Substitutions in a minibinder against an excisionase-family protein

The target is a bacterial DNA binding domain-containing protein of the excisionase family.

Target sequence: MMENKESKVTVPVCEKYTLTIREAAAYFNIGMKKMRRLAEENTGRFAIFSGNRYLIIRTKFEEFLQNTSTL

Starting binder sequence: GVDVDRVLREMEEAIKRNVEEYKKYARENPGEKLSDIVDKLTDASVDSAARIVNYYPAGMVSEEAFRDVMYIFKVFNKMLKKALKDFKEEMQ

The predicted pose of the binder on its target:
Amino acid sequence: MMENKESKVTVPVCEKYTLTIREAAAYFNIGMKKMRRLAEENTGRFAIFSGNRYLIIRTKFEEFLQNTSTL
Amino acid sequence: GVDVDRVLREMEEAIKRNVEEYKKYARENPGEKLSDIVDKLTDASVDSAARIVNYYPAGMVSEEAFRDVMYIFKVFNKMLKKALKDFKEEMQ
């Protein structure tokens, strides 16, 4: 099974559980610096710090946005 | 939901593969600073972990899945810190 090249192709952003800062910024239409600041302020909530970078938990960030936009 | 033990085993295996790949890379690139190679190894390993978690898309919206993923990354971060420490000591 020669699947090494194919293993990283298959998941669109809207189906990913974890996003990079760049992916999240683009997907949610938020500036890169603001997205990074939100991640820093919300580690353990919708953001995970791992190695040398943040990962955004897409579904938890969607919940965050829904809660902040509810009036 | 998320099979925590399987995901962690896959992540540990990915770290081991990445460590061996970057040992080879370091020997093939003796002029590159070790800190830059460690950054590459770190990036590759976090990318691997993210891909492994993202491979399991169904059932990932529950609070239980969230707690499992947070736990998975807590354990992964410990495994990665140890692997990076060992890599630096060996390649110094």

All structures and binding outcomes here are computed predictions, and none comes from an experiment.

1. The mutant combining M60S and M70R is predicted to be very harmful relative to the starting design, which remains the current lead. In the binder, Met60 lies in a loop against target Tyr17, and Met70 on helix 3 covers target Gly44 and Ile48. Ser60 only grazes target Thr59, while Arg70 trades packing for a hydrogen bond to the Gly44 backbone. Lost nonpolar contact is a likely cause, though either substitution could be responsible.

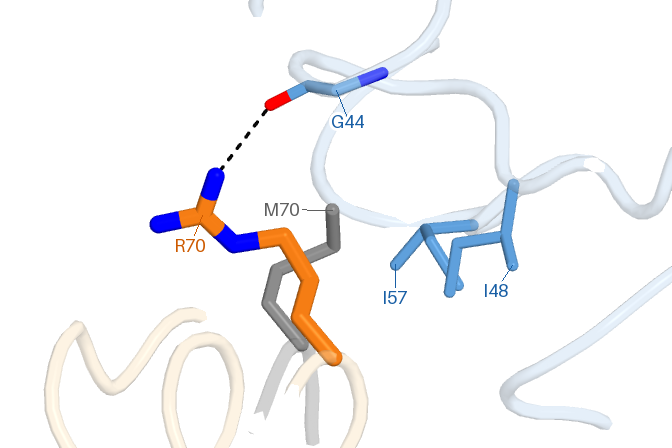
M70R beside target Gly44, Ile48 and Ile57, with the old side chain gray, the new one orange and target residues blue. Throughout, dashed lines are the polar contacts of just the one model drawn; some don't hold up in repeat predictions, and the text doesn't count them.

2. With V46I and L80P, the binder underperforms badly in silico. On helix 2, Ile46 keeps the valine's contact with target Arg53 but shifts from target Ser50 to Gly51. Binder Thr42 loses its packing, and the backbone of binder Asp43 loses its hydrogen bond to Arg53. Binder Leu80 hardly meets the target, but proline there may distort helix 3.

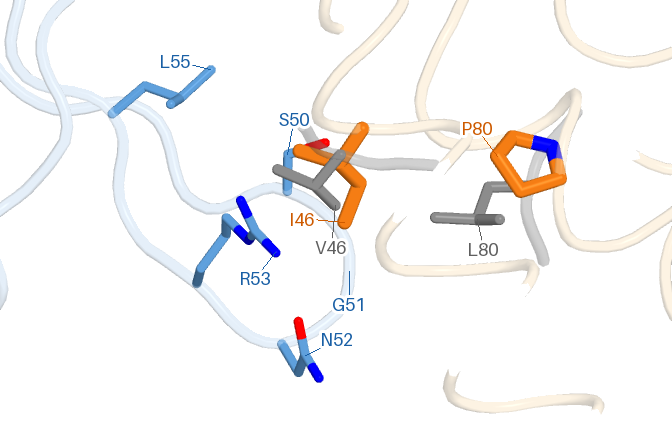
V46I and L80P with target Ser50, Gly51, Asn52, Arg53 and Leu55.

3. T42Q is predicted to be helpful, and this mutant becomes the current lead. Binder Thr42, on helix 2, rests against the target loop at Gly51 and Asn52. Glutamine stays against Gly51 and hydrogen-bonds to its backbone. The longer side chain may fit this loop better, even though it leaves Asn52 and binder Asp43 loses its hydrogen bond to that residue.

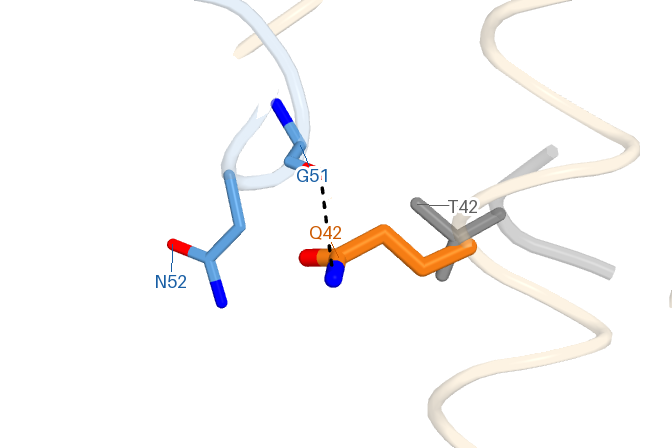
T42Q beside target Gly51 and Asn52.

4. Adding Q42R and R51E gives a mutant that outperforms the current lead in silico, and both are carried forward. Binder Arg42 gives up the glutamine's hydrogen bond and lies along target Gly51 and Asn52. Binder position 51 has no lasting target contact before or after its charge reversal. The gain could reflect packing at the loop, longer-range electrostatics, or both.

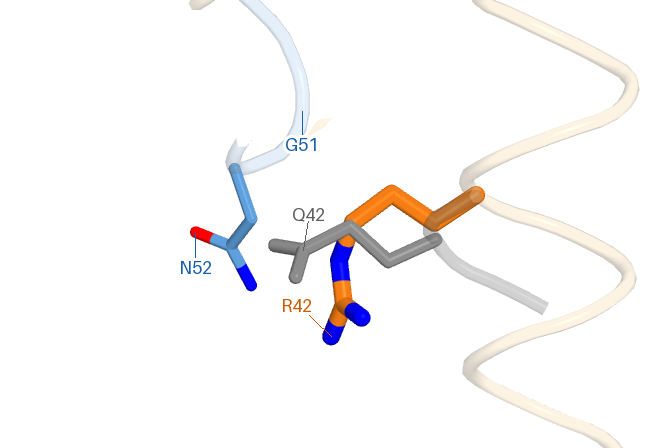
Q42R beside target Gly51 and Asn52.

5. A58R is predicted to be harmless but no real improvement, so it is not kept. Ala58, in a binder loop, touches target Glu15, and arginine turns that contact into a salt bridge. Charged groups must shed water to pair, a cost that may cancel the benefit here.

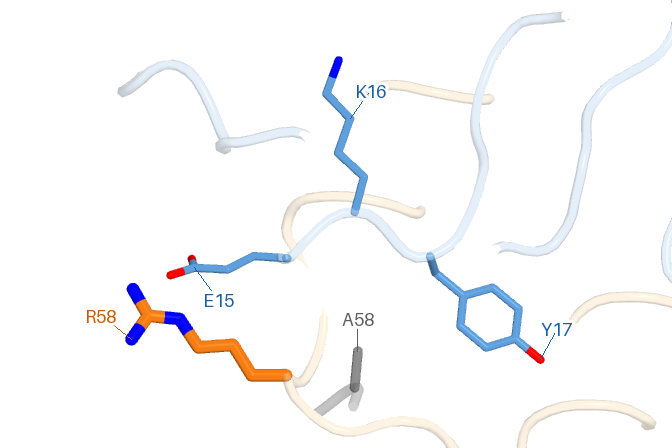
A58R with target Glu15, Lys16 and Tyr17.

6. The F66Y and K88E mutant performs about as well as the current lead in silico and is set aside. On binder helix 3, Tyr66 preserves the ring's packing against target Arg45, Ile57 and Lys60 and adds hydrogen bonds to the backbone of target Gly44 and Arg45. These may merely replace bonds to water. Binder position 88 has no stable target contact in either form.

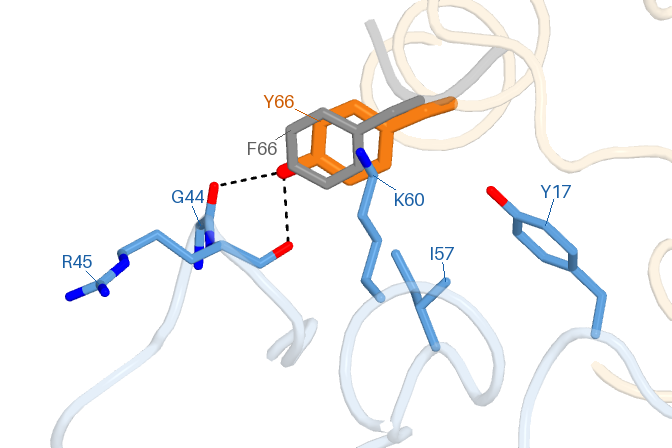
F66Y among target Tyr17, Gly44, Arg45, Ile57 and Lys60.

7. Together, Y25R and R42S are predicted to be neutral, leaving the current lead in place. Position 25, on binder helix 1, does not engage the target as either residue. Binder Ser42 only brushes target Gly51, giving up most of the arginine's contact with the loop. That contact therefore seems dispensable, unless Y25R compensates indirectly.

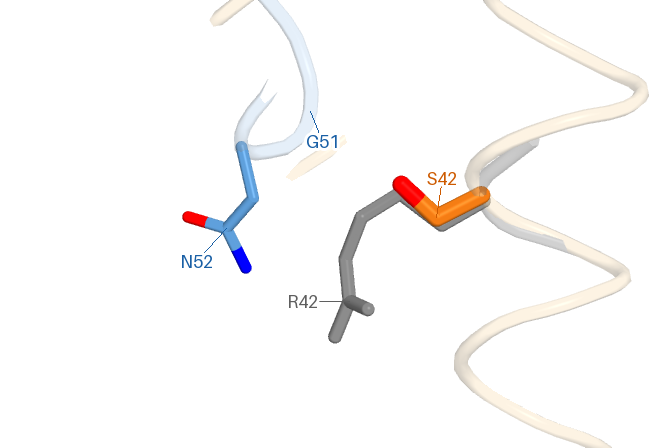
R42S beside target Gly51 and Asn52.

8. Pairing R42N with A58I is predicted to be harmful, and neither is kept. Binder Asn42 leaves target Asn52 but hydrogen-bonds to the backbone of target Gly51, as glutamine does. Binder Ile58 leans on target Tyr17, whereas alanine meets target Glu15. A branched side chain may suit the binder loop poorly, but the contacts do not settle the cause.

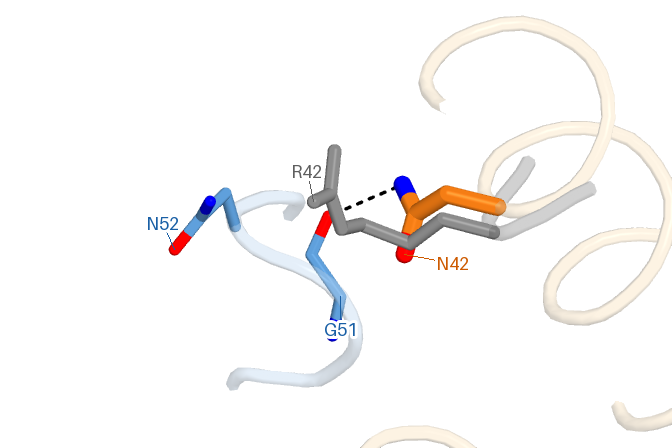
R42N beside target Gly51 and Asn52.

9. The mutant carrying D47Q and N54Y, both on helix 2, underperforms by a wide margin in silico. Neutral Gln47 loses the aspartate's salt bridge to target Arg53. Binder Asn54 hydrogen-bonds to the backbone of target Tyr17 and Thr18 and to the Thr18 side chain; tyrosine instead contacts target Val11 and Lys16, hydrogen-bonding to the latter. Binder Val53 also leaves Tyr17, and binder Asp43 loses its backbone bond to Arg53. Disrupting either polar site could explain the drop.

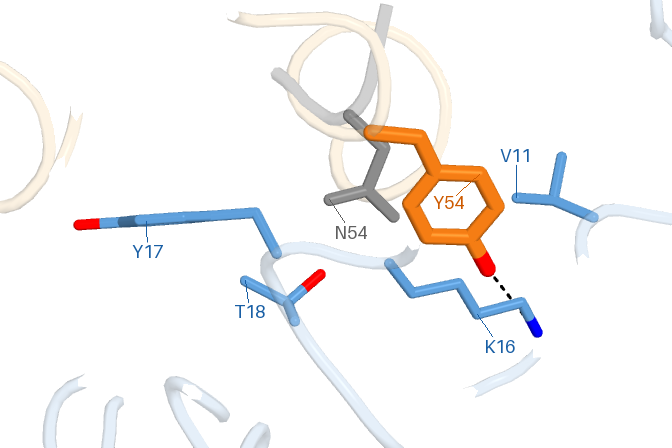
N54Y with target Val11, Lys16, Tyr17 and Thr18.

10. V46P with A50I is predicted to be strongly harmful. In the current lead, Val46 sits against target strand residues Ser50, Arg53 and Leu55, of which proline retains only Ser50. Binder Ile50 touches Leu55, as alanine does. Proline lacks the backbone NH that a helix needs and probably disturbs helix 2, while isoleucine may add crowding.

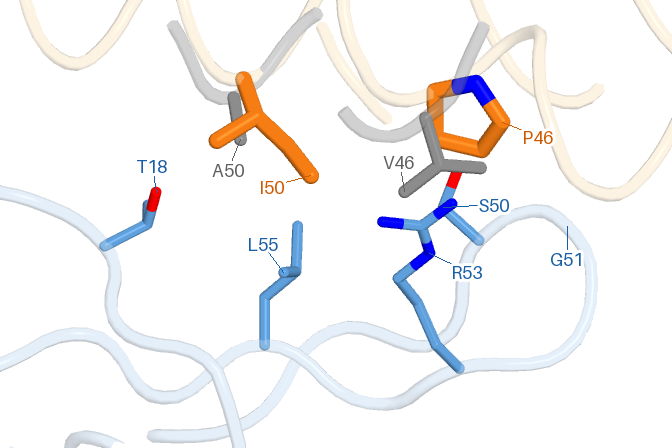
V46P and A50I with target Thr18, Ser50, Gly51, Arg53 and Leu55.

11. Introducing V46Y and E63Q makes the binder underperform severely in silico. The complex cannot be placed reliably, so there are no new contacts to interpret. Tyrosine may be too large for the valine's site against target Ser50, Arg53 and Leu55, and glutamine cannot reproduce the salt bridge from binder Glu63 to target Lys60.

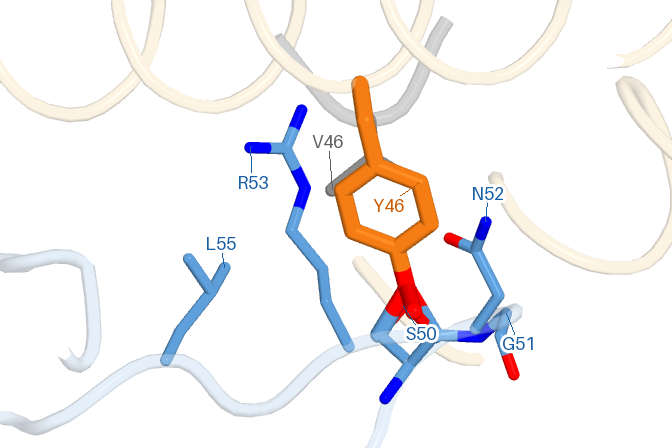
V46Y with target Ser50, Gly51, Asn52, Arg53 and Leu55.

12. D43Q and A50F are jointly predicted to be very harmful. In the current lead, Asp43 holds target Arg53 through a salt bridge and a backbone hydrogen bond, whereas Gln43 scarcely reaches it. Binder Phe50 still meets target Leu55, but binder Val46 and Val53 lose target Ser50 and Tyr17, respectively. The bulky ring may push helix 2 away, although the lost charge could matter as much.

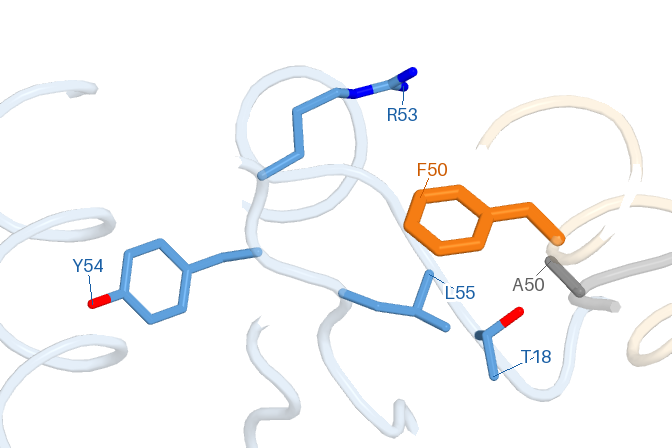
A50F with target Thr18, Arg53, Tyr54 and Leu55.

13. F66Y alone is predicted to be harmless, with no clear gain, and the current lead stands. The tyrosine again keeps the ring's packing and bonds to the backbone of target Gly44 and Arg45, while binder Tyr55 picks up a contact with target Lys5. This suggests that K88E is not masking a benefit in mutant 6.

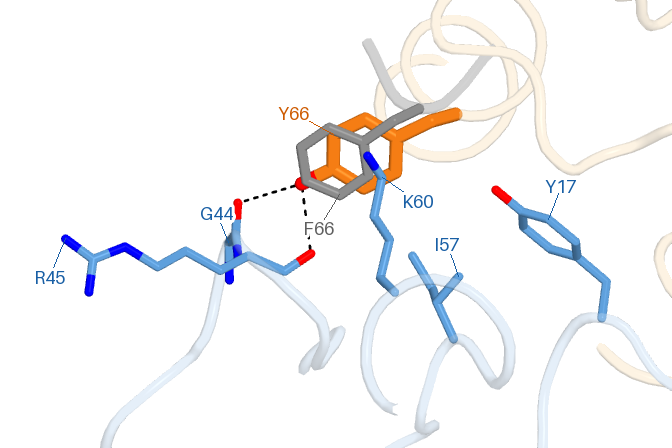
F66Y among target Tyr17, Gly44, Arg45, Ile57 and Lys60.

14. Combining P57F with F66Y yields a mutant that outperforms the current lead in silico and replaces it. Pro57, at the end of binder helix 2, has no persistent target contact, but Phe57 settles against target Tyr17. Binder Tyr66 makes the contacts already described and also hydrogen-bonds through its own backbone to Tyr17. Binder Gly59 gains a backbone-to-backbone hydrogen bond with target Glu15. Since F66Y alone is neutral, P57F probably supplies the gain, through aromatic packing or a better-placed loop.

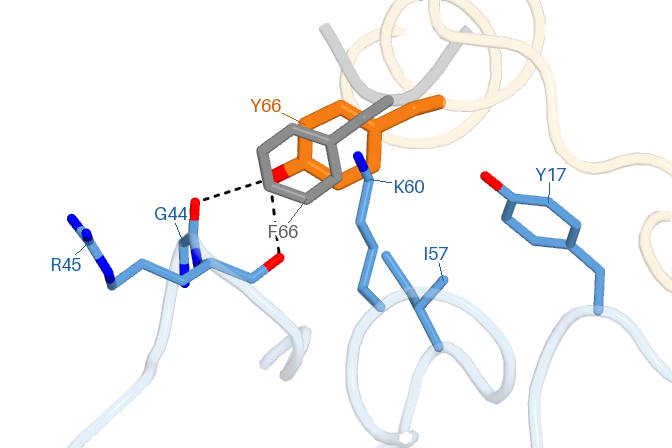
F66Y with target Tyr17, Gly44, Arg45, Ile57 and Lys60.

15. The reversion Y66F roughly matches the current lead in silico, and Tyr66 stays. Binder Phe66 loses the contacts with target Gly44 and Arg45, yet still rests on target Ile57 and Lys60 and keeps its backbone bond to target Tyr17. The hydroxyl appears optional, which supports crediting P57F for the preceding gain.

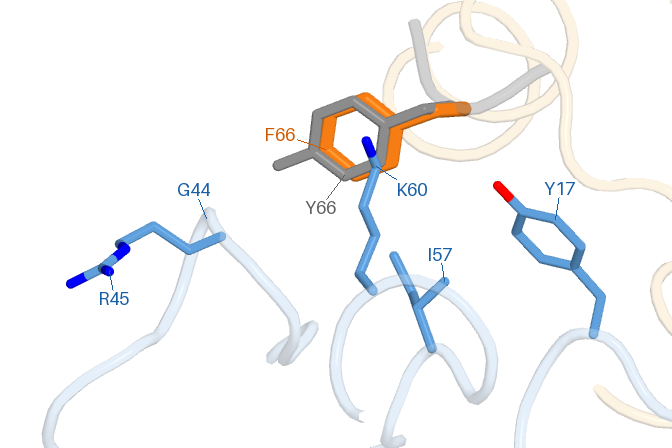
Y66F among target Tyr17, Gly44, Arg45, Ile57 and Lys60.

16. Y66Q is predicted to be harmful and is not adopted. Binder Gln66 keeps hydrogen bonds to target Tyr17 and the target Arg45 backbone and adds another to target Lys60. It loses the bond to target Gly44 and the packing against Arg45 and target Ile57. Because phenylalanine serves without side-chain hydrogen bonds, the missing ring, especially over Ile57, is the likely cause.

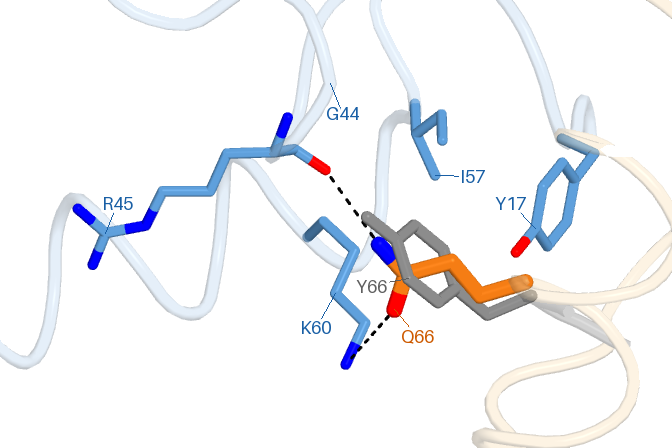
Y66Q among target Tyr17, Gly44, Arg45, Ile57 and Lys60.

17. With E63W and V69L, both on helix 3, the mutant greatly underperforms the current lead in silico. Tryptophan removes a negative charge near the target's own Glu63, but reduces the salt bridge with target Lys60 to a glancing touch. Binder Leu69 extends beyond the valine's contact with target Tyr17 to target Thr18, Ile48 and Ile57. Binder Ala65 also gains contact with Tyr17, and binder Glu51 pairs with target Lys8. The lost Lys60 bridge or crowding by leucine may outweigh these additions.

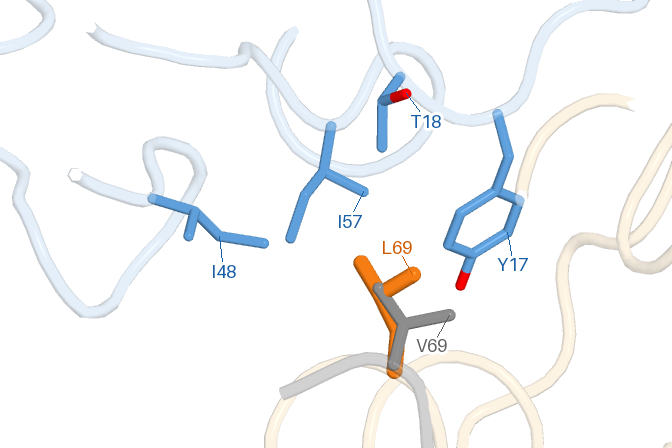
V69L with target Tyr17, Thr18, Ile48 and Ile57.

The best design overall is mutant 14, which carries T42R, R51E, P57F and F66Y and far outperforms the starting binder in silico, with a confidently predicted interface.

Final binder sequence: GVDVDRVLREMEEAIKRNVEEYKKYARENPGEKLSDIVDKLRDASVDSAAEIVNYYFAGMVSEEAYRDVMYIFKVFNKMLKKALKDFKEEMQ

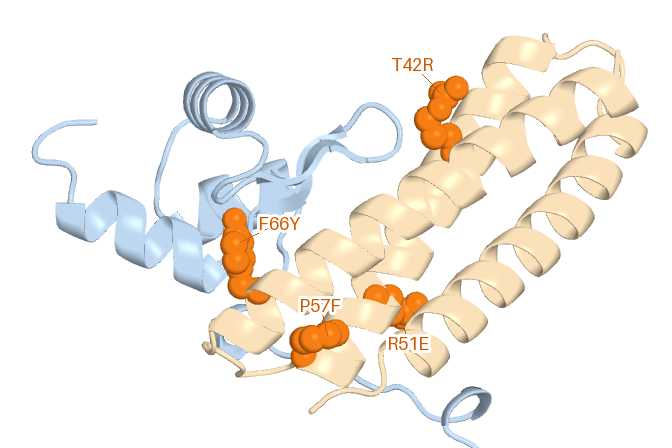
The whole final complex, with the target pale blue, the binder pale orange and side chains that differ from the start as orange spheres.

The predictions favor a binder that lays helices 2 and 3 across target Tyr17 and the stretch from Gly44 to Lys60. The best-supported preferences are aromatic: phenylalanine at binder position 57, joining binder Val53 and Val69 around Tyr17, and phenylalanine or tyrosine at 66, over target Ile57 and Lys60. Binder Met70 and Phe73 cover target Ile48, and binder Asn77 hydrogen-bonds to target Phe49 and Ser50, although positions 53, 73 and 77 are untested. Binder position 42 is more permissive: glutamine improves on threonine, and arginine and serine both appear acceptable.

Paired substitutions give less certain guidance, but favor keeping binder Asp43 and Asp47 near target Arg53, binder Glu63 opposite target Lys60, and binder Asn54 against the backbone of target Tyr17 and Thr18. They also favor compact side chains at binder Val46, Ala50 and Val69 and nonpolar ones at binder Met60 and Met70. The predictions argue against prolines within the helices, extra bulk at those compact sites, and trading nonpolar packing for hydrogen bonds.